Fitting a minibinder to a family I36 peptidase inhibitor

An exposed protein strand poses two chemical problems for a binder. Its backbone needs hydrogen bond partners in place of water, and the side chains around it need neighbors of matching shape and polarity. On this target, a family I36 peptidase inhibitor from Nonomuraea, the site combines strands, loops and a short helix, with greasy side chains close to charged ones.

The target sequence, which may be one domain of the protein, is: MPAPAWAAEHDGWCTYAELCVFEHENQVGGRHDYYNEDDSYDNDYLYYFWGSSPVISGTPVNDMTSSLSNGDDRCKAVLREHSHGGGLGLIIPYDTSGSGYVVNDLVPYGMNDFFSSHRWQDCF

The starting minibinder is: RRRRRRNLSPEDEELLRRIRERLRRRRGFPDFDEEDEDKYTIYLDPERDDDGTEVTVSVVAKDGNSLWIVFSLRDLQ

Co-folded model of the target and the binder:
């Protein structure tokens, strides 16, 4: 069942079936959560926690991702260098348990602070 | 386990050269640095998509994580 856009994505909570991108390694710092594919991270802003609630900031997601979690249990996430799925991409597996496939450091892949869009791929 | 049955075509050798060049362009960031060609191993079994517009290679980092890198053939010059 698809969730309403306001309920399932763009709210700062990294939950089931979402791709989350994080400002710093080890899922630290600002974050943004995505349920749907997204062609342009430059229109998205990082959420930071104030106490127990995420609060949207003015810091763009574009080129800020240092770690990520693919919380989907059926689809690989493909994050790309450029908007609209262009440039270099990194394909992130899924974890069928739904607890998330985590990449805690994008540095070894040469893709730290690099991504501008993502798509879902090879859904099973 | 250690078999070498793969003879790369000239096209695949050039493709691998362009892939390595593209990854090397990230050297100016501390995260993809020069001395660390040993940080990961690229297993070069390029897989072109059905449209022939993209190619995927697998990468194994020294910490054991395995991911795939996808390239747009148009962007590999």
């Amino acid at each position: 069942m698809p969730a309403p856009a306001w309920a399932a994505e763009h709210d700062g909570w990294c939950t089931y079936a979402e791709l989350c991108v994080f400002e710093h390694e080890n899922q630290v710092g600002g974050r943004h959560d995505y349920y749907n594919e997204d062609d342009s991270y430059d229109n998205d802003y990082l959420y930071y926690f104030w106490g127990s609630s995420p609060v949207i900031s003015g810091t763009p997601v574009n080129d800020m991702t240092s770690s990520l979690s693919n919380g989907d249990d059926r689809c690989k996430a493909v994050l790309r260098e450029h908007s609209h799925g262009g440039g270099l991409g990194l394909i992130i597996p899924y974890d069928t348990s739904g607890s998330g496939y985590v990449v805690n450091d994008l540095v070894p892949y040469g893709m730290n602070d690099f991504f501008s869009s993502h798509r879902w791929q090879d859904c099973f | 386990r250690r078999r070498r049955r793969r003879n790369l075509s000239p096209e695949d050798e050039e493709l691998l050269r362009r892939i390595r060049e593209r990854l090397r362009r990230r050297r100016g960031f501390p995260d993809f640095d020069e001395e660390d060609e040993d940080k990961y191993t690229i297993y070069l079994d390029p897989e072109r998509d059905d449209d022939g517009t993209e190619v995927t290679v697998s990468v194994v980092a020294k910490d054991g994580n395995s991911l795939w890198i996808v390239f747009s053939l148009r962007d590999l010059q």

All structures and binding effects here are computed, not measured, and could be mistaken. The binder has 77 residues, and every residue mentioned with a higher number belongs to the target. At the start, the binder's second strand pairs with the target backbone at G89 and I91, while its helix, first strand and loops touch the surroundings. Each variant is built on the working design, the best so far, and compared with it.

Basically, N65→Q + V70→I pushes predicted binding upward. On the second strand, N65 only grazes the target's Y109, whereas the longer Q65 hydrogen bonds to Y101, Y109 and the backbone of V102. I70 keeps valine's backbone pairing with G89 and its packing on R80 and I91. The binder's D75 loses its hydrogen bond to G87. Glutamine's reach is an appealing explanation, though the extra carbon at 70 may help too. Both mutations enter the working design.

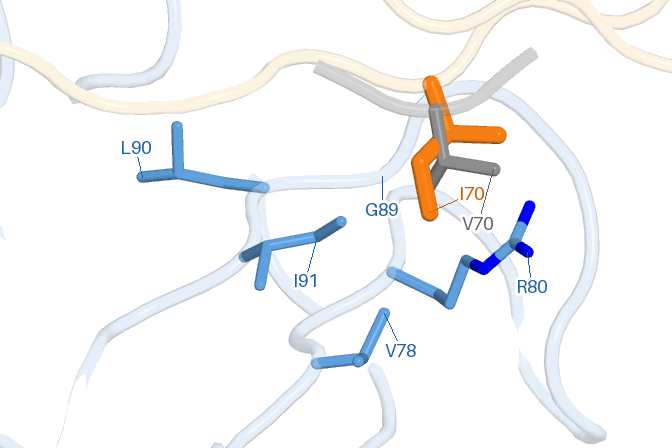
V70→I beside target R80, G89 and I91, with the old side chain gray, the new one orange and target residues blue. Throughout, dashed lines are the polar contacts of just the one model drawn; the discussion ignores those that don't recur across predictions.

Relative to the working design, L67→Q + F71→L is predicted to strongly disfavor complex formation. No reliable binding pose emerges. Both positions are on the second strand, where L67 lies against the target's L90, I92, P93, V103 and Y109, and F71 against L88. Burying a polar amide in that first, oily patch could be costly, but this pair alone cannot assign blame.

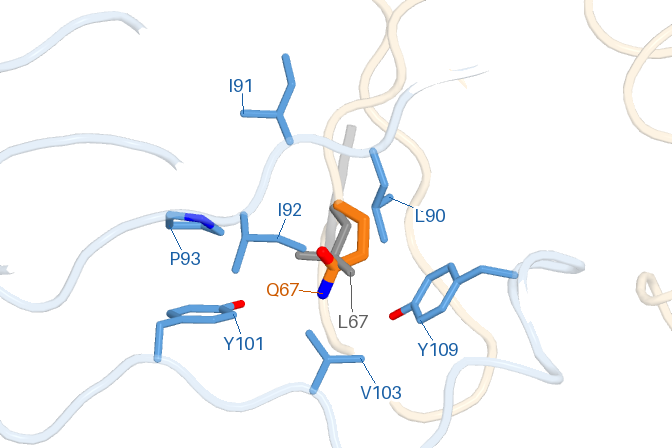
L67→Q near target L90, I92, P93 and Y109.

As for R22→E + V59→F, the binder is predicted to end up binding better. R22, on the helix, only brushes the target's E81 and L88 at this stage, and glutamate makes no lasting contact. On the first strand, F59 packs against Y109 as valine does, perhaps covering more of the ring. The binder's R26 comes off F114. Whichever mutation supplies the gain, both are kept.

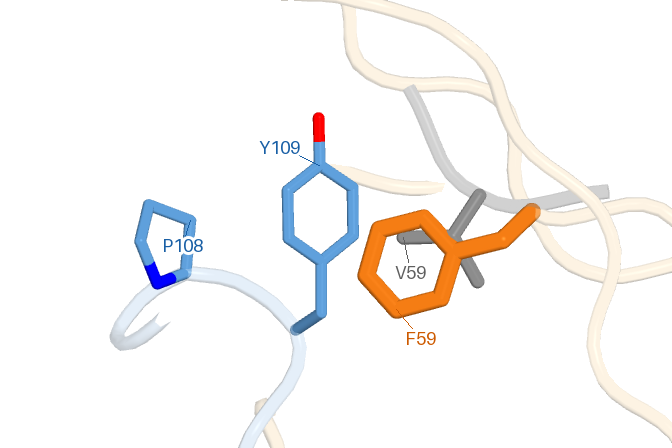
V59→F beside target P108 and Y109.

The Y40→W + E54→Q mutant is expected to bind far less avidly than the working design, and it has no dependable pose. Y40 is a loop residue resting on the target's P108, and E54, on the first strand, forms a salt bridge with R80. Tryptophan may be too bulky, or neutral glutamine may be a poor partner for arginine.

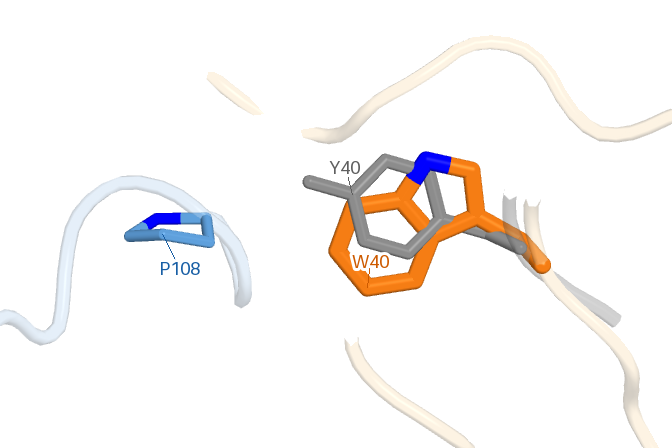
Y40→W near target P108.

In the computation, Q65→N + I70→V weakens binding greatly, leaving no trustworthy pose. This reversal shortens both the side chain reaching the target's Y101 and V102 and the one lying on G89 and I91. The starting design does find a pose with N65 and V70, so their effect seems to depend on the rest of the binder.

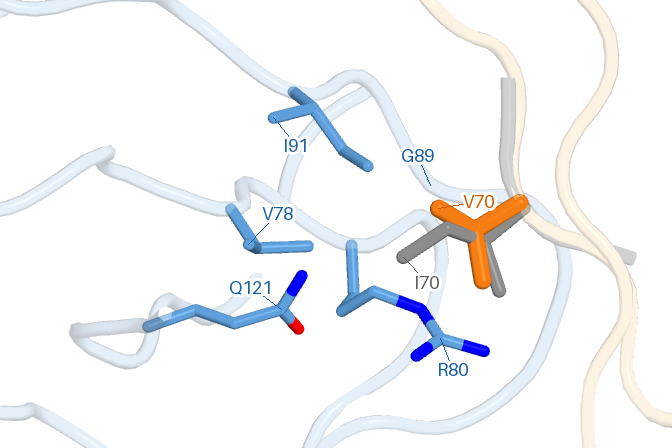
I70→V near target V78, R80, G89 and I91.

The L44→G + V60→R variant is predicted to bind more strongly. Neither loop position 44 nor first-strand position 60 holds a steady contact with the target, before or after. Nearby, the binder's A61 gains packing on P108, and Q65 picks up a hydrogen bond to Y101. The benefit may be indirect, through how the binder folds or sits. Both mutations are carried forward.

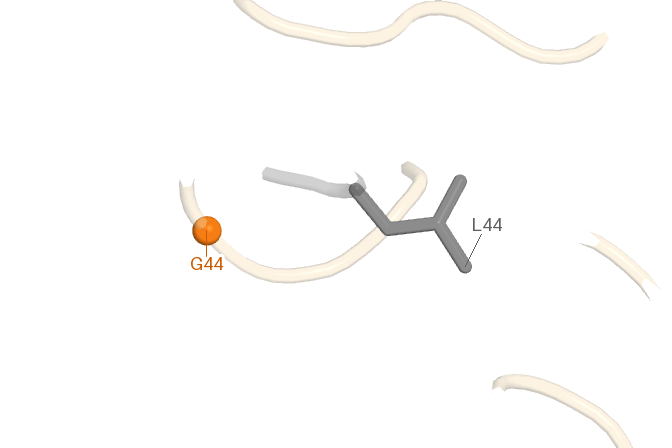
L44→G, with the old binder laid onto the new pose and no target residue close enough to draw.

Basically, T56→S + F71→L moves predicted binding nowhere. Serine on the first strand skims the target's I91 just as threonine does, and L71 takes over phenylalanine's packing on L88. An aromatic ring therefore looks optional at 71, which points to L67→Q as the likelier cause of the earlier loss. The working design stays as it is.

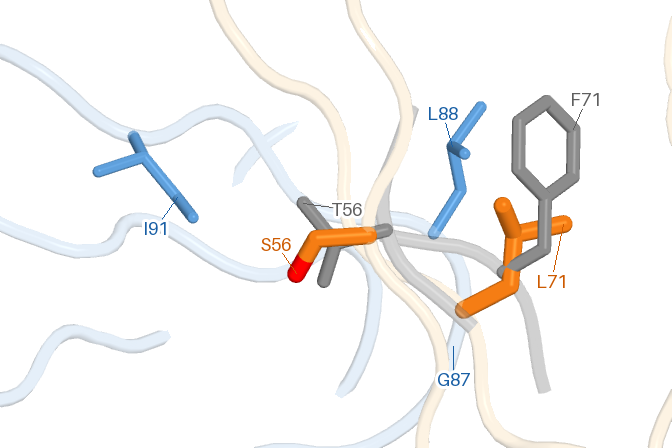
F71→L + T56→S near target G87, L88 and I91.

Against the working design, A61→L + I69→F is expected to disfavor the complex. L61 touches the same target residues as alanine, P108 and Y109, while F69 on the second strand extends from M111 to L90 and Y109. However, Q65 loses its hydrogen bond to Y101. Two enlarged side chains around one tyrosine may crowd the interface, so more contact need not mean a better fit.

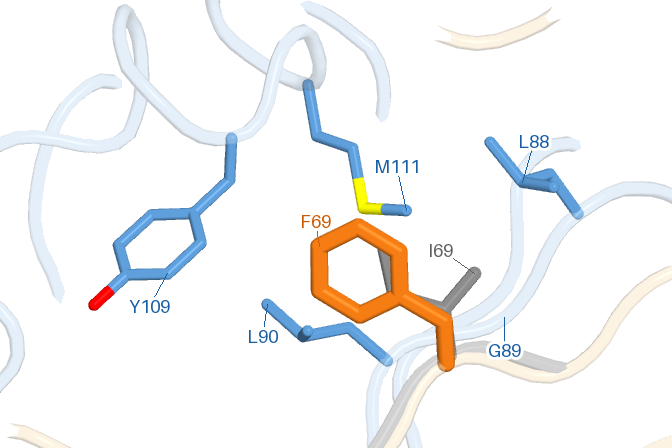
I69→F beside target L90, Y109 and M111.

With T41→G + D50→E + S58→P + D63→N, the binder ends up with better predicted binding. Positions 41 and 50 in loops and 58 on the first strand have no stable target contact either way. Loop residue 63 goes from none to packing on P108, possibly because a neutral amide sits more easily near the target's D105. Elsewhere, the binder's L23 gains L88, E54 gains a salt bridge to R119 and Q65 a hydrogen bond to Y109, though a few packing contacts go. The mutations share the credit and all join the working design.

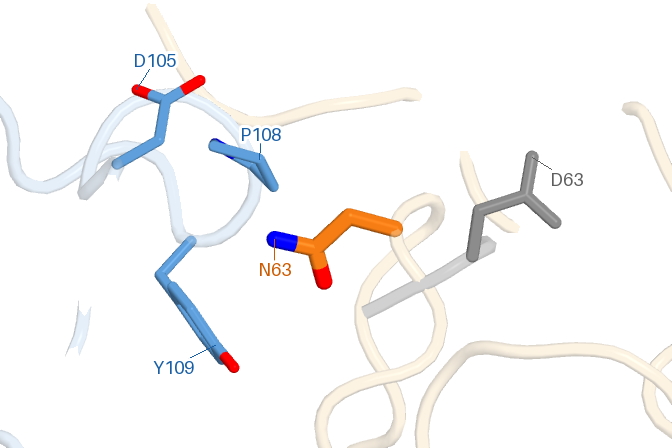
D63→N near target D105, P108 and Y109.

The L23→F + R26→Q + F29→H + N63→Q mutant is expected to bind much less tightly. Helix residue 23 trades the target's L88 for Y109. In the following loop, Q26 stays on L88 but lacks arginine's salt bridge to E81, and H29 gives up phenylalanine's packing on Y109. Q63 only just reaches P108 and Y109. The cost may be spread over several of these changes.

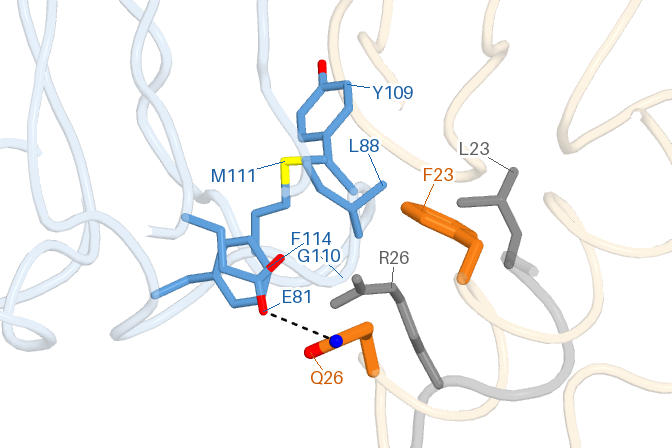
R26→Q + L23→F near target E81, L88 and Y109.

The modelling has A61→M + S66→I weakening binding. M61 keeps the target's Y109 but loses P108, as does the binder's N63, and E54 loses R119. Second-strand position 66 stays marginal with either side chain, and new contacts from K62 to Y109 do not compensate. Both variants that enlarge A61 fare worse, suggesting limited room, although each carries a second mutation.

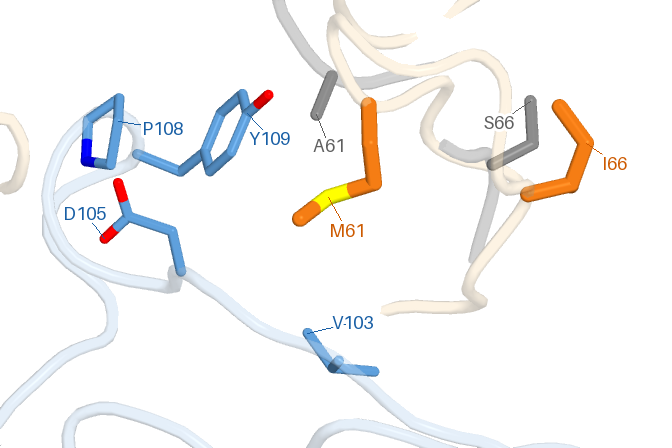
A61→M + S66→I near target V103, P108 and Y109.

The E13→R + D45→P variant is predicted to bind about as strongly as the working design. Neither the helix position nor the loop position engages the target, before or after, so even a charge reversal and a stiffer backbone seem to be tolerated there. The pair is not kept.

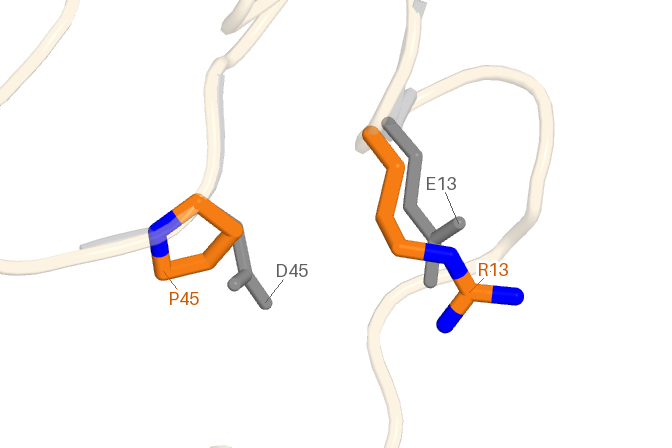
E13→R + D45→P, with no target residue close enough to draw.

In short, L23→P + E54→S + I70→T + D75→G pushes predicted binding sharply downward. Proline leaves the target's L88 and may distort the binder's helix. S54 cannot form the salt bridges to R80 and R119. T70 keeps the backbone pairing with G89 but loses packing on V78 and R80, while loop residue G75 gives up only a faint touch on G87. Any of the first three could plausibly account for the drop.

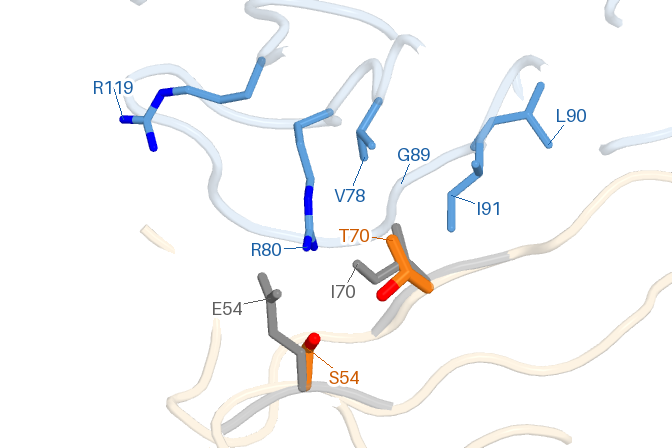
I70→T + E54→S near target V78, R80, I91 and R119.

Compared with the working design, R26→L + E54→D seems to leave modelled complex formation unaffected. L26 loses the salt bridge to the target's E81 but keeps L88 and adds G110 and F114. The shorter D54 still pairs with R80, though not with R119. Hydrophobic packing may make up for the lost charge pairs. Neither mutation is adopted.

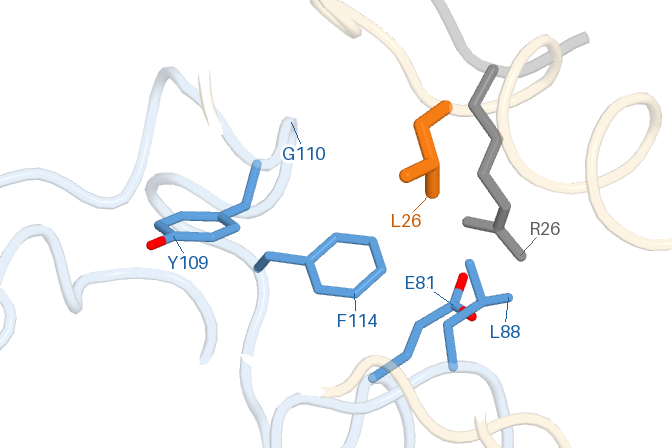
R26→L beside target E81, L88, G110 and F114.

As for L23→N + I69→T, the binder is predicted to end up binding worse. N23 no longer touches the target's L88, and T69 keeps M111 but also lets go of L88. Swapping hydrocarbon for polar groups likely leaves that leucine poorly covered. The binder's P30 and N63 slip off P108 as well, and E54 loses R119.

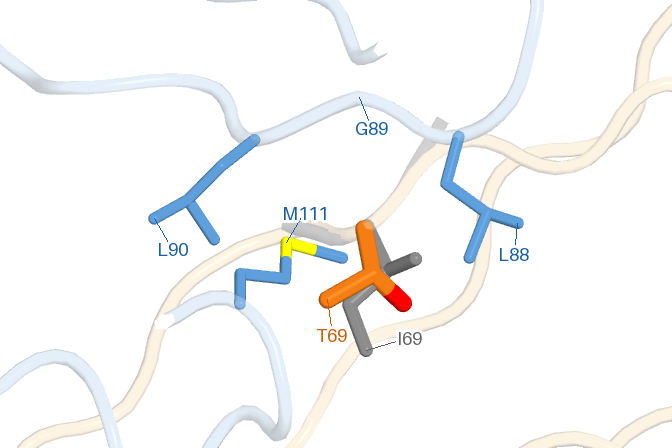
I69→T near target L88 and M111.

The F29→H + N63→L mutant is expected to bind far more weakly. These loop positions lose their holds on the target's Y109 and P108, respectively, and the pose shifts, taking A61 off P108 and L23 off L88. Both variants containing H29 fall steeply, which hints that phenylalanine matters, but both also change N63.

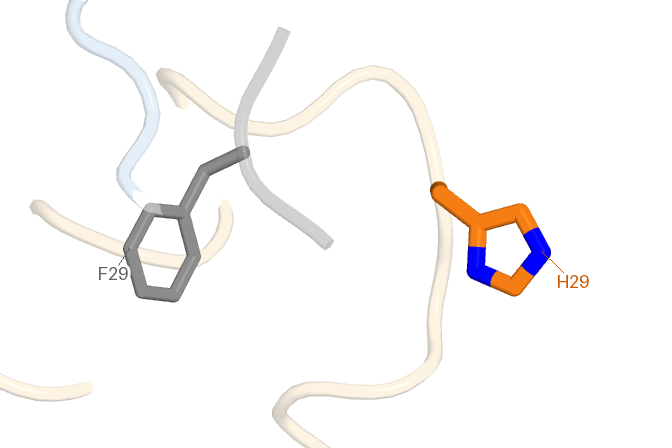
F29→H, with the old binder laid onto the new pose and no target residue close enough to draw.

In the calculations, R26→H + G28→S + L67→I + I70→K weakens binding severely. H26 loses the target's E81 but touches F114, and S28 in the same loop adds a hydrogen bond to the backbone of G110. I67 exchanges P93 and Y101 for I91 and I92. K70 retains isoleucine's contacts and hydrogen bonds to Q121, while E54 loses R119. The contacts do not explain so large a fall, though lysine's positive charge beside R80 may contribute.

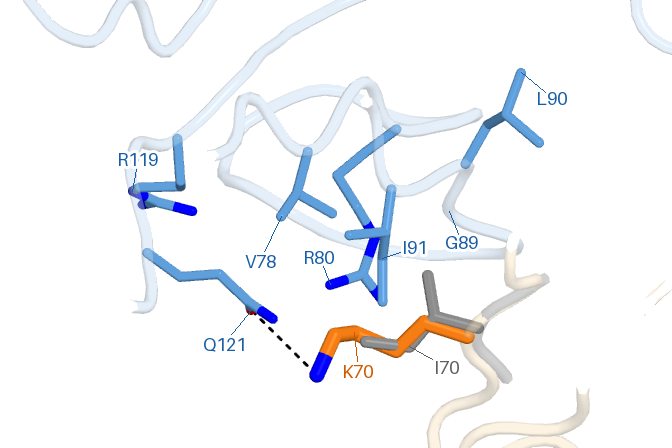
I70→K near target V78, R80, R119 and Q121.

The N63→V + Q65→M variant is predicted to bind much less strongly, and no convincing pose is found. Valine replaces the amide resting on the target's P108. Methionine roughly matches glutamine in length but lacks the amide that can hydrogen bond around V102 and Y109. That loss is a plausible cause, though the change at 63 cannot be cleared.

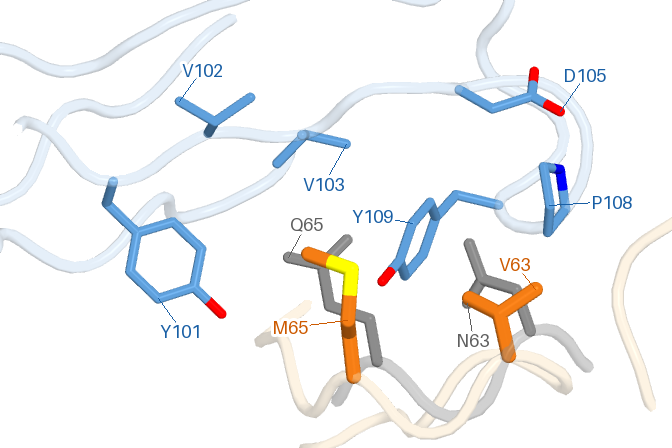
Q65→M + N63→V near target Y101, V102, P108 and Y109.

Basically, F29→K + I69→V pushes predicted binding downward. K29 does not hold the target's Y109, and V69, a carbon smaller than isoleucine, keeps M111 but loses L88. The binder's R26 and R27 find new contacts around the target's helix, but L23, P30 and E54 each lose one. Thinner hydrophobic coverage of Y109 and L88 is a reasonable reading.

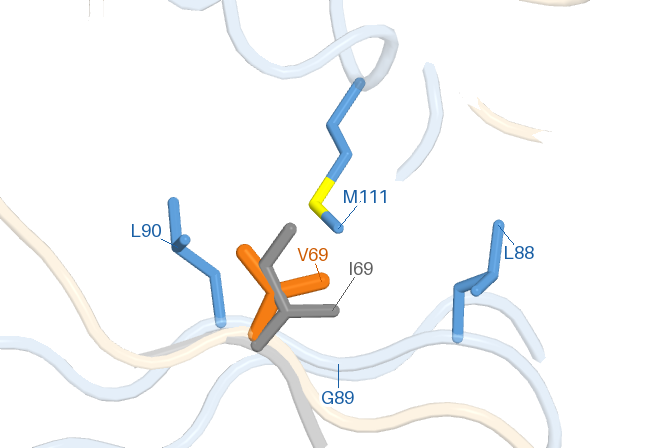
I69→V near target L88 and M111.

The best design overall is the one carrying N65→Q + V70→I + R22→E + V59→F + L44→G + V60→R + T41→G + D50→E + S58→P + D63→N. It is predicted to bind far better than the start, and its interface is modelled with confidence.

Its sequence is: RRRRRRNLSPEDEELLRRIREELRRRRGFPDFDEEDEDKYGIYGDPERDEDGTEVTVPFRAKNGQSLWIIFSLRDLQ

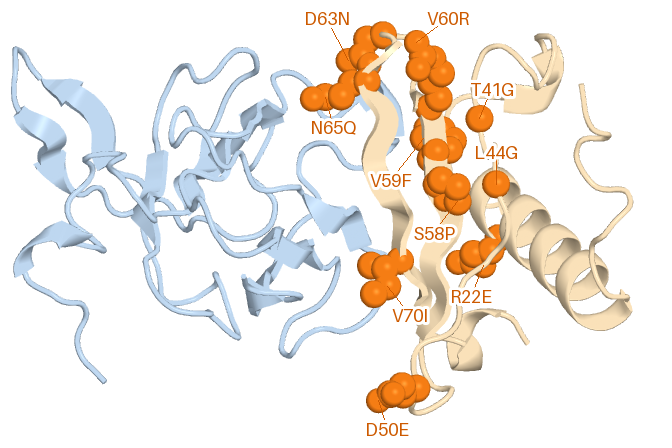
The whole final complex, with the target pale blue, the binder pale orange and side chains that differ from the start as orange spheres.

The predictions favor a binder strand that pairs with the target's G89 and I91 through the backbones of I70 and W68, with well-fitted hydrophobic side chains along it. That means leucine at 67 for the patch around L90 and P93, isoleucine at 69 for L88 and M111, and isoleucine at 70 for V78, R80 and I91. L23 and either phenylalanine or leucine at 71 also cover L88.

Around the target's P108 and Y109, the favored arrangement has aromatic rings at binder positions 29 and 59, a small alanine at 61, asparagine at 63 and glutamine at 65 to hydrogen bond with V102 and Y109. Position 54 appears to need an acid facing R80, while 26 accepts arginine or leucine in the combinations tried.

Since mutations always come in groups, these preferences are inferences. The predictions argue against polar or charged replacements at 23, 29, 67, 69 and 70, extra bulk at 61, a shorter or nonpolar residue at 65, and removing the negative charge at 54.